# Nanobody recognition of a prophage antirepressor

The target is the prophage antirepressor of *Rickettsia hoogstraalii*.

Target sequence: MEQNKLVVFGSKKIRRIWHAEEWYFSVVDIVEALTDSPTPRQYWGKVKQREFIDLQLSPIWIQLKLEAADGKKYATDCANTESLFRIIQSIPSPKAEPFKRWLAKVAEPRGTPLKY

Starting nanobody, numbered sequentially along the chain: DVQLVESGGGSVQAGGSLRLSCAASGKNFSTLIMGWFRQAPGKEREGVAAGSFKRGKTYYADSVKGRFTVSLDNAENTVYLQMNSLKPEDTALYYCAALVIEVDDNGEEDFNFYWGQGTQVTVSS

The two are predicted to dock like this:
Amino acid sequence: MEQNKLVVFGSKKIRRIWHAEEWYFSVVDIVEALTDSPTPRQYWGKVKQREFIDLQLSPIWIQLKLEAADGKKYATDCANTESLFRIIQSIPSPKAEPFKRWLAKVAEPRGTPLKY
Amino acid sequence: DVQLVESGGGSVQAGGSLRLSCAASGKNFSTLIMGWFRQAPGKEREGVAAGSFKRGKTYYADSVKGRFTVSLDNAENTVYLQMNSLKPEDTALYYCAALVIEVDDNGEEDFNFYWGQGTQVTVSS
């Protein structure tokens, strides 16, 4: 079942996909929304490197195909709500608490208004 | 795309040794970190050992320090795990993992993480 694929936090669009009976969100889009980084892909890469070095990396994201701006689908690191709360702990941002509250609302099952 | 190919798993009696290897292959990539994770039935996957290709530093879980040795071959993008003094508790599916830098079609660098399919290690008492 295909449902709303875009949600908004602040002024940033975040891609999501319904998978295995829950919402999964693009991690890079969340990194962009939480940080001022001009290179959120590289930022996310460095978060992954730090987690690997600490031997604490568990498989908390999966690759799912999401539509990009060119209309094609690409394998994209995606995480569900539980995994996102763990990932956010590795991303220092003053937006973290508002983001957690936003995430709890947009991750609710179908029937909750998610966009204007 | 990068592929990881593990080998070296098998069955051994407690106190024995095994050596795992894993090679990364693909186009337009460079390897930052390679390492080993394991998952026993009914447990979460846990990190075992890793090595940094740029600095050559190695990292170990406390449960394997002094028994396992990770080593790297920079020229072959390969990581090895020498497992000595094996215990039944070491029985698990062992996964190779790699963090690499890939250059996409726009010339931008991406940090991508890959898992191997896993190789079984069984240590009988």

All structures and outcomes described here come from computational prediction rather than measurement.

## CDR1 and the CDR3 loop

Relative to the starting design, Ile33Trp/Phe111Asp makes the nanobody a poorer predicted binder. Originally, binder Ile33 rests against target Gln49, Phe52 and Ile53, while binder Phe111 covers target Gly45 and forms a backbone hydrogen bond to target Lys48. The mutant cannot be placed reliably on the target, so its contacts offer no explanation, and the starting design remains the running best.

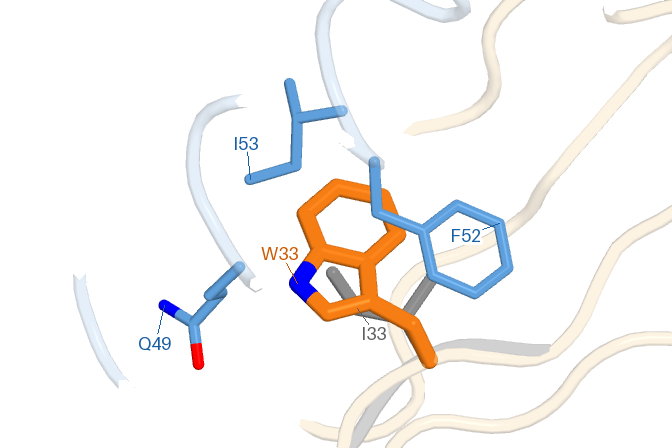
Ile33Trp, overlaid on the earlier pose beside target Gln49, Phe52 and Ile53, with the old side chain gray, the new one orange and target residues blue. Dashes in these pictures mark polar contacts in a single prediction; a bond that most other predictions lack is treated as absent in the text.

With Asn106Arg/Phe111Trp, the nanobody is predicted to bind far more tightly. Binder Asn106 has no stable partner, whereas the arginine lies against target Tyr74, despite the like charge of target Arg41 nearby. Binder Trp111 preserves the phenylalanine's interactions and extends its larger ring to target Lys46 and Gln49. Either gain in packing could explain the improvement, and both mutations are carried forward.

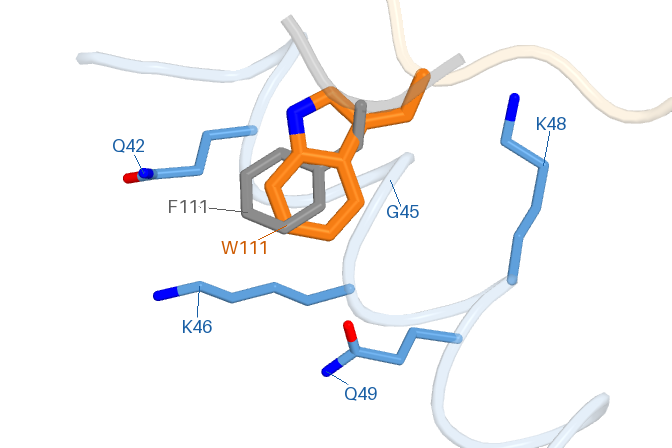
Phe111Trp among target Gln42, Gly45, Lys46, Lys48 and Gln49.

The model estimates that Asp104Tyr/Arg106Thr diminishes binding. In the running best, binder Asp104 and Arg106 both lean on target Tyr74, and neither replacement maintains any target contact. Releasing this part of the loop probably accounts for the decline, although the two effects cannot be separated here. The pair is discarded.

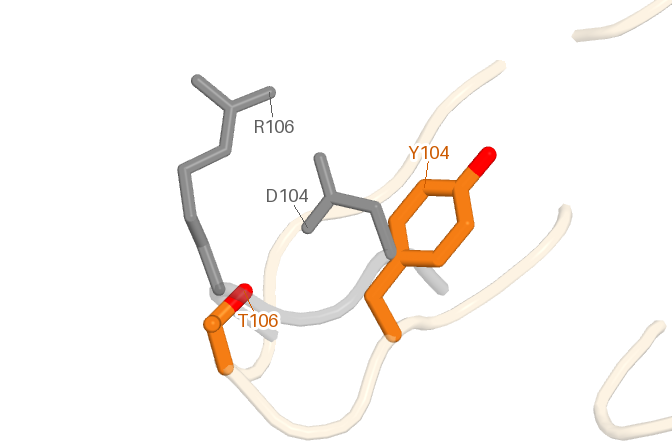
Asp104Tyr/Arg106Thr, with the old binder overlaid on the new pose and no target residue near enough to draw.

## CDR2 and the surfaces facing target Phe52 and Tyr74

Compared with the running best, Ser52Asp makes the nanobody a better predicted binder. Neither serine nor aspartate at this CDR2 position engages the target consistently, so the contacts leave the gain unexplained. Binder Asp52, which is distinct from target Phe52, joins the running best.

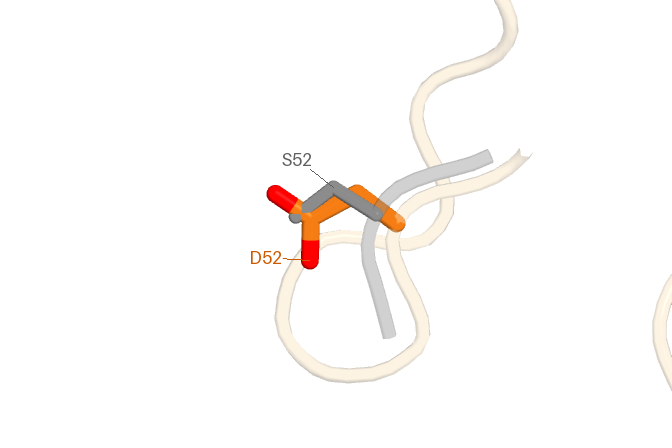
Ser52Asp, with no target residue close enough to be shown.

The design carrying Gly35Val is expected to bind far more loosely. Binder Gly35, in CDR1, only grazes target Phe52. Valine presses directly on that ring, but binder Phe37 and Ala97 lose their hold on it, and binder Asp104 leaves target Tyr74. New contacts elsewhere with target Arg41 and Trp61 do not compensate. Glycine, having no side chain, seems to leave the room the ring needs to settle among its neighbors, and it is retained.

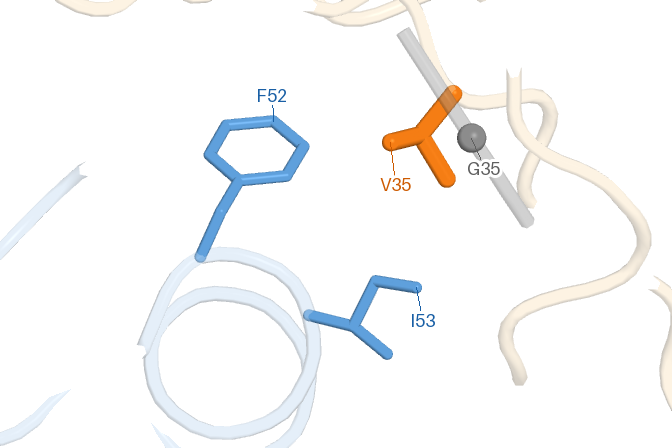
Gly35Val beside target Phe52 and Ile53.

By the model's estimate, Asp110Gly/Phe113Ser greatly diminishes binding. In CDR3, glycine removes the salt bridge from binder Asp110 to target Arg41. Serine exchanges the packing of binder Phe113 against target Phe52, Leu57 and Pro59 for a hydrogen bond to target Trp61, and binder Leu99 also slips off target Phe52. Because ionic and hydrophobic contacts disappear together, neither mutation can be blamed alone. Both are dropped.

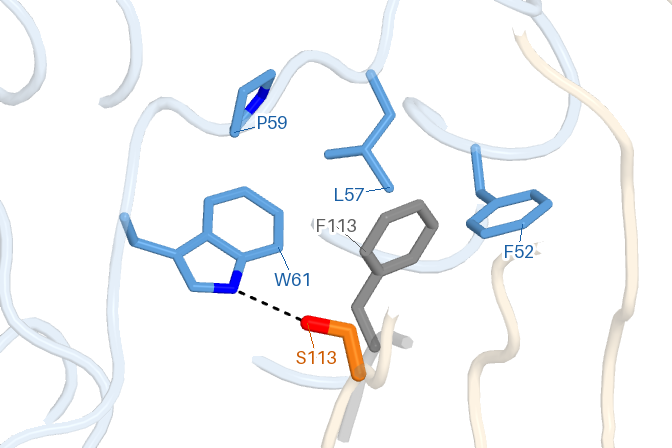
Phe113Ser with target Phe52, Leu57, Pro59 and Trp61.

Relative to the running best, Asp105Glu yields an equivalent predicted binder and is not adopted. Either acidic side chain at this CDR3 position merely brushes target Tyr74. Neighboring binder Asp104 loses its packing on that tyrosine, which suggests that this particular contact contributes little.

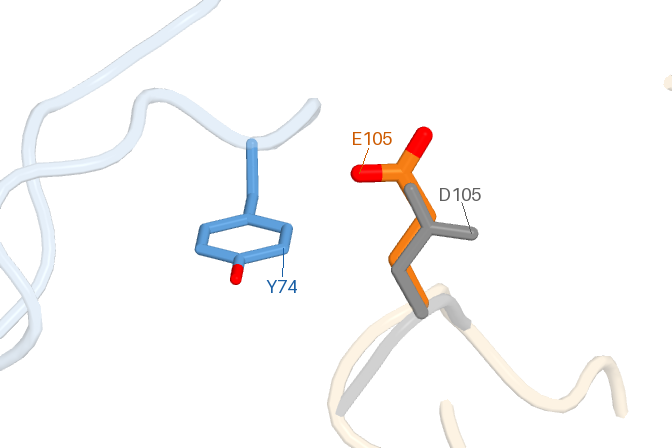
Asp105Glu near target Tyr74.

With Ala50Ile/Ala98Ile, the nanobody is predicted to bind much more loosely. Binder Ala50, in CDR2, touches target Phe52, and isoleucine additionally reaches target Leu55, while binder residue 98 in CDR3 stays at the margin of target Phe52. Further away, binder Trp111 loses target Lys46, and the salt bridge to target Arg41 passes from binder Asp110 to Glu108. The added bulk may shift how the nanobody sits, and both alanines are kept.

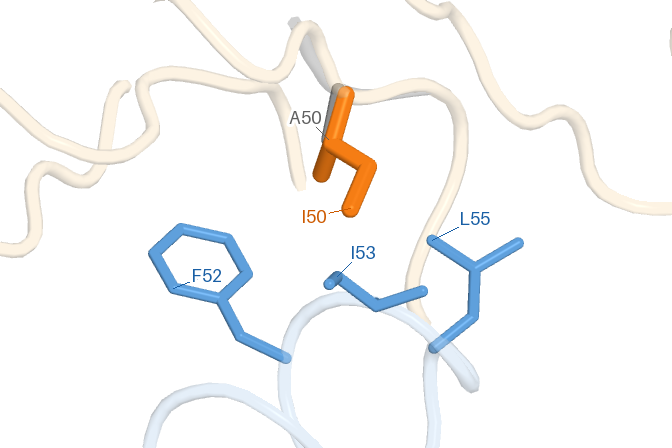
Ala50Ile alongside target Phe52, Ile53 and Leu55.

## CDR3 between target Arg41 and Trp61

The model estimates that Glu108Tyr leaves binding essentially unchanged. Binder Glu108 makes only glancing contact with target Arg41, whereas tyrosine lies against it. Aromatic rings often pair well with arginine, but this pairing brings no evident advantage, and the glutamate stays.

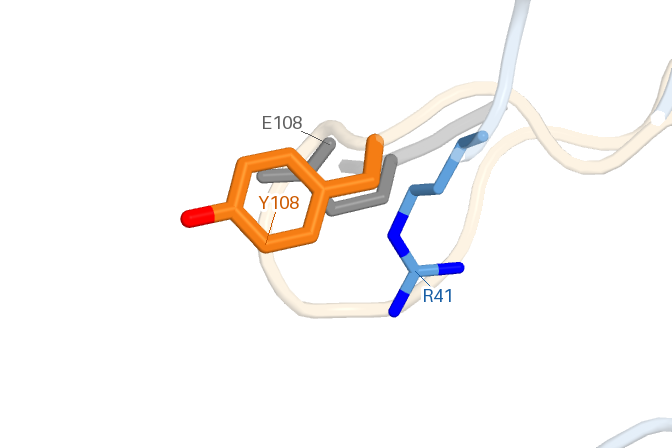
Glu108Tyr next to target Arg41.

Against the running best, Phe113Trp makes the nanobody a poorer predicted binder. Binder Phe113 contacts target Phe52, Leu57 and Pro59. Tryptophan gives up Leu57 while adding target Lys48, Glu51 and Trp61. Its wider footprint thus includes charged residues, which a bulky ring may complement poorly, and the mutation is rejected.

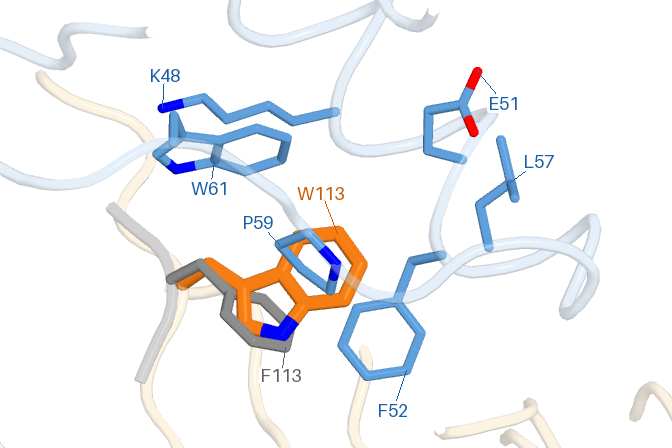
Phe113Trp among target Lys48, Glu51, Phe52, Leu57, Pro59 and Trp61.

The Asp110Asn design is expected to bind much like the running best. The binder's salt bridge to target Arg41 becomes a hydrogen bond from the neutral amide. A polar partner for that arginine therefore appears sufficient, even without a charge. Asp110 nevertheless remains in place.

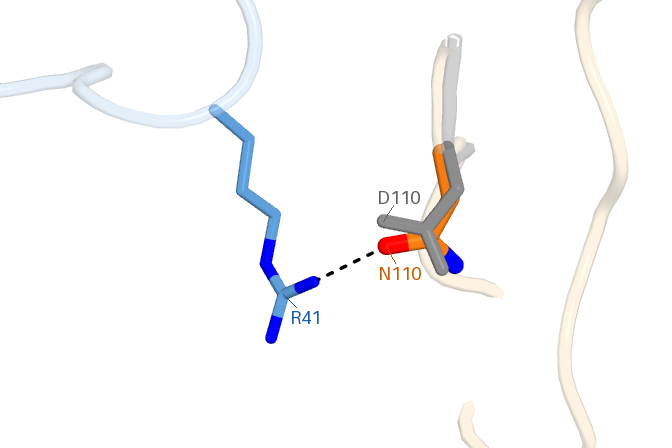
Asp110Asn facing target Arg41.

According to the model, Glu109Gln does not appreciably change binding. Binder residue 109 scarcely reaches target Arg41 in either form. Binder Trp111 trades target Lys46 and Gln49 for Arg41, and binder Phe113 picks up target Trp61, rearrangements that apparently balance. The mutation is not carried forward.

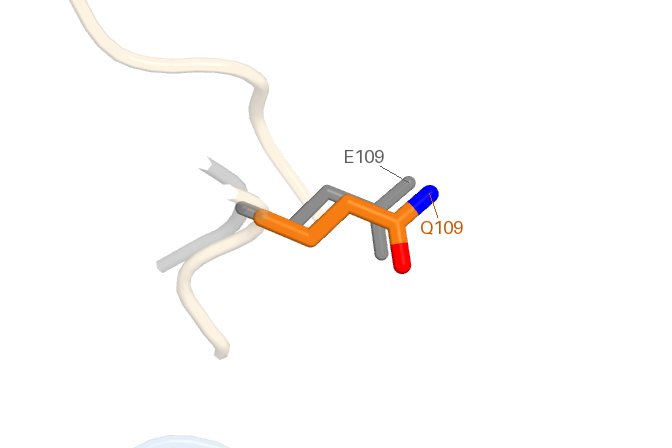
Glu109Gln, with no target residue within drawing distance.

Relative to the running best, Arg106Thr makes the nanobody a far poorer predicted binder. Binder Arg106 here lies along target Asp70 and Tyr74, while the short threonine finds no lasting partner. Removing the like charge near target Arg41, which now forms a salt bridge with binder Glu108, does not offset the loss. Tested without Asp104Tyr, this mutation isolates the value of the arginine, plausibly its reach and its positive charge beside target Asp70. Arg106 is retained.

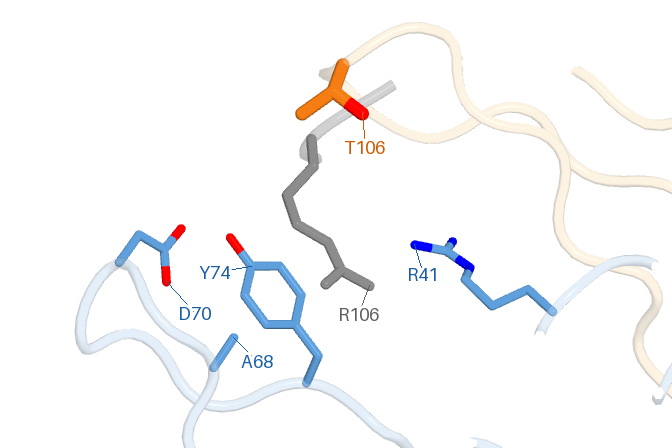
Arg106Thr with target Arg41, Ala68, Asp70 and Tyr74.

## The rim of the hydrophobic patch

With Ala50Glu/Tyr59Ser, the nanobody is predicted to bind far more loosely. In CDR2, glutamate extends the alanine's contact with target Phe52 to Ile53 and Leu55, and hydrogen bonds to the Ile53 backbone. Serine largely surrenders the packing of binder Tyr59 on target Ile53. Burying a charge among nonpolar residues and removing an aromatic contact could each be costly, and neither mutation is kept.

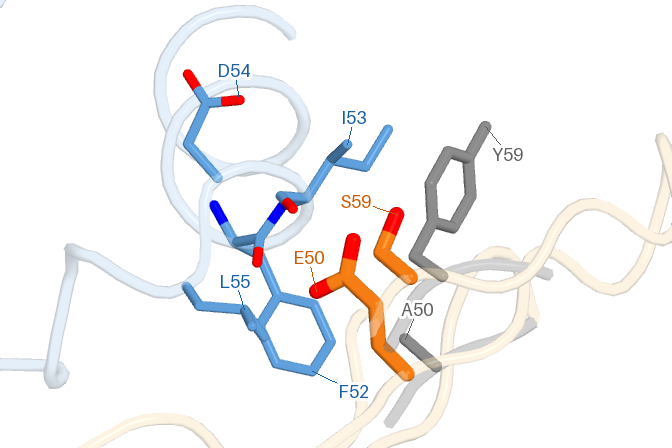
Ala50Glu/Tyr59Ser beside target Phe52, Ile53, Asp54 and Leu55.

The model estimates that Leu32Ile/Ile33Val boosts binding. Previously, binder Leu32 has no consistent contact and binder Ile33 spans target Gln49, Phe52 and Ile53. Now Ile32 takes over Gln49 while the smaller Val33 holds Phe52 and Ile53. Binder Glu108 also gains a salt bridge to target Arg41, and binder Phe113 reaches target Trp61. Sharing the surface may let CDR1 fit more comfortably, though the credit belongs to the pair, which enters the running best.

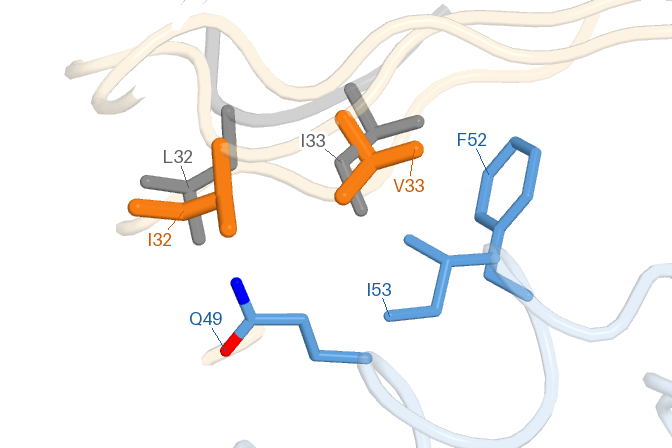
Leu32Ile/Ile33Val against target Gln49, Phe52 and Ile53.

Compared with the running best, Phe113Asp makes the nanobody a better predicted binder. Aspartate relinquishes target Phe52, Leu57 and Pro59, but forms a salt bridge with target Lys48 and both touches and hydrogen bonds to target Trp61. Meanwhile, binder framework residues Phe37 and Trp115 move onto target Leu57, with Phe37 also reaching target Leu55. These gains seem to outweigh the like charge of nearby target Asp77 and the loss of binder Glu108's salt bridge. Serine also bonded to target Trp61, but it lacked the charge and came with Asp110Gly. Asp113 is adopted.

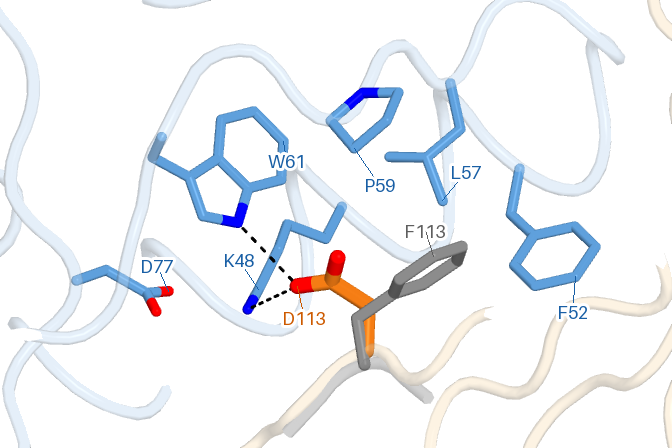
Phe113Asp among target Lys48, Phe52, Leu57, Pro59, Trp61 and Asp77.

## The interface as a whole

The best design overall carries Leu32Ile/Ile33Val/Ser52Asp/Asn106Arg/Phe111Trp/Phe113Asp. It is predicted to bind far better than the starting nanobody, and its interface is modelled with confidence.

Final sequence: DVQLVESGGGSVQAGGSLRLSCAASGKNFSTIVMGWFRQAPGKEREGVAAGDFKRGKTYYADSVKGRFTVSLDNAENTVYLQMNSLKPEDTALYYCAALVIEVDDRGEEDWNDYWGQGTQVTVSS

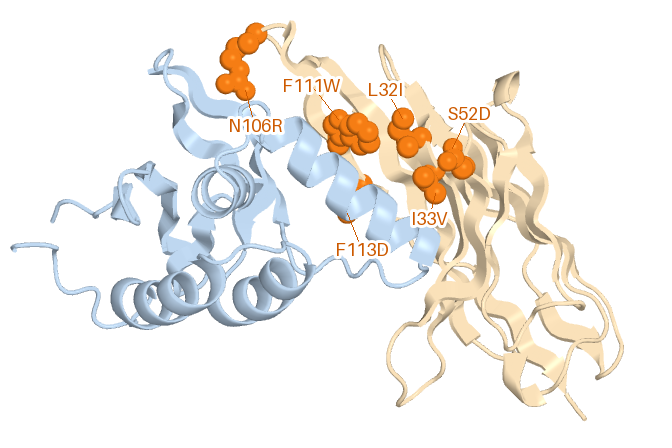
The final complex, with the target pale blue, the binder pale orange and side chains that differ from the start as orange spheres.

The predictions favor a roomy nonpolar socket for target Phe52, built from binder Val33, Phe37, Ala50, Ala97 and Leu99, with Gly35 leaving space. At its edges, binder Ile32 meets target Gln49, binder Tyr59 covers target Ile53, and binder Trp115 rests on target Leu57 and Pro59.

In the binder's CDR3, they favor a long arginine at 106 to reach target Tyr74, and a small acid at 113 for target Lys48 and Trp61. Tryptophan at 111 spreads over the target helix around Gly45, although its benefit is never isolated. Binder position 110 can serve target Arg41 with an acid or an amide, and positions 105, 108 and 109 tolerate the substitutions tried. In CDR2, Asp52 is preferred without an evident contact.

The predictions argue against filling the space at binder position 35, shortening 106 to threonine or enlarging 113 to tryptophan. Less certainly, since the evidence comes from paired mutations, they also disfavor bulk or charge at 50, tryptophan at 33, glycine at 110 and aspartate at 111.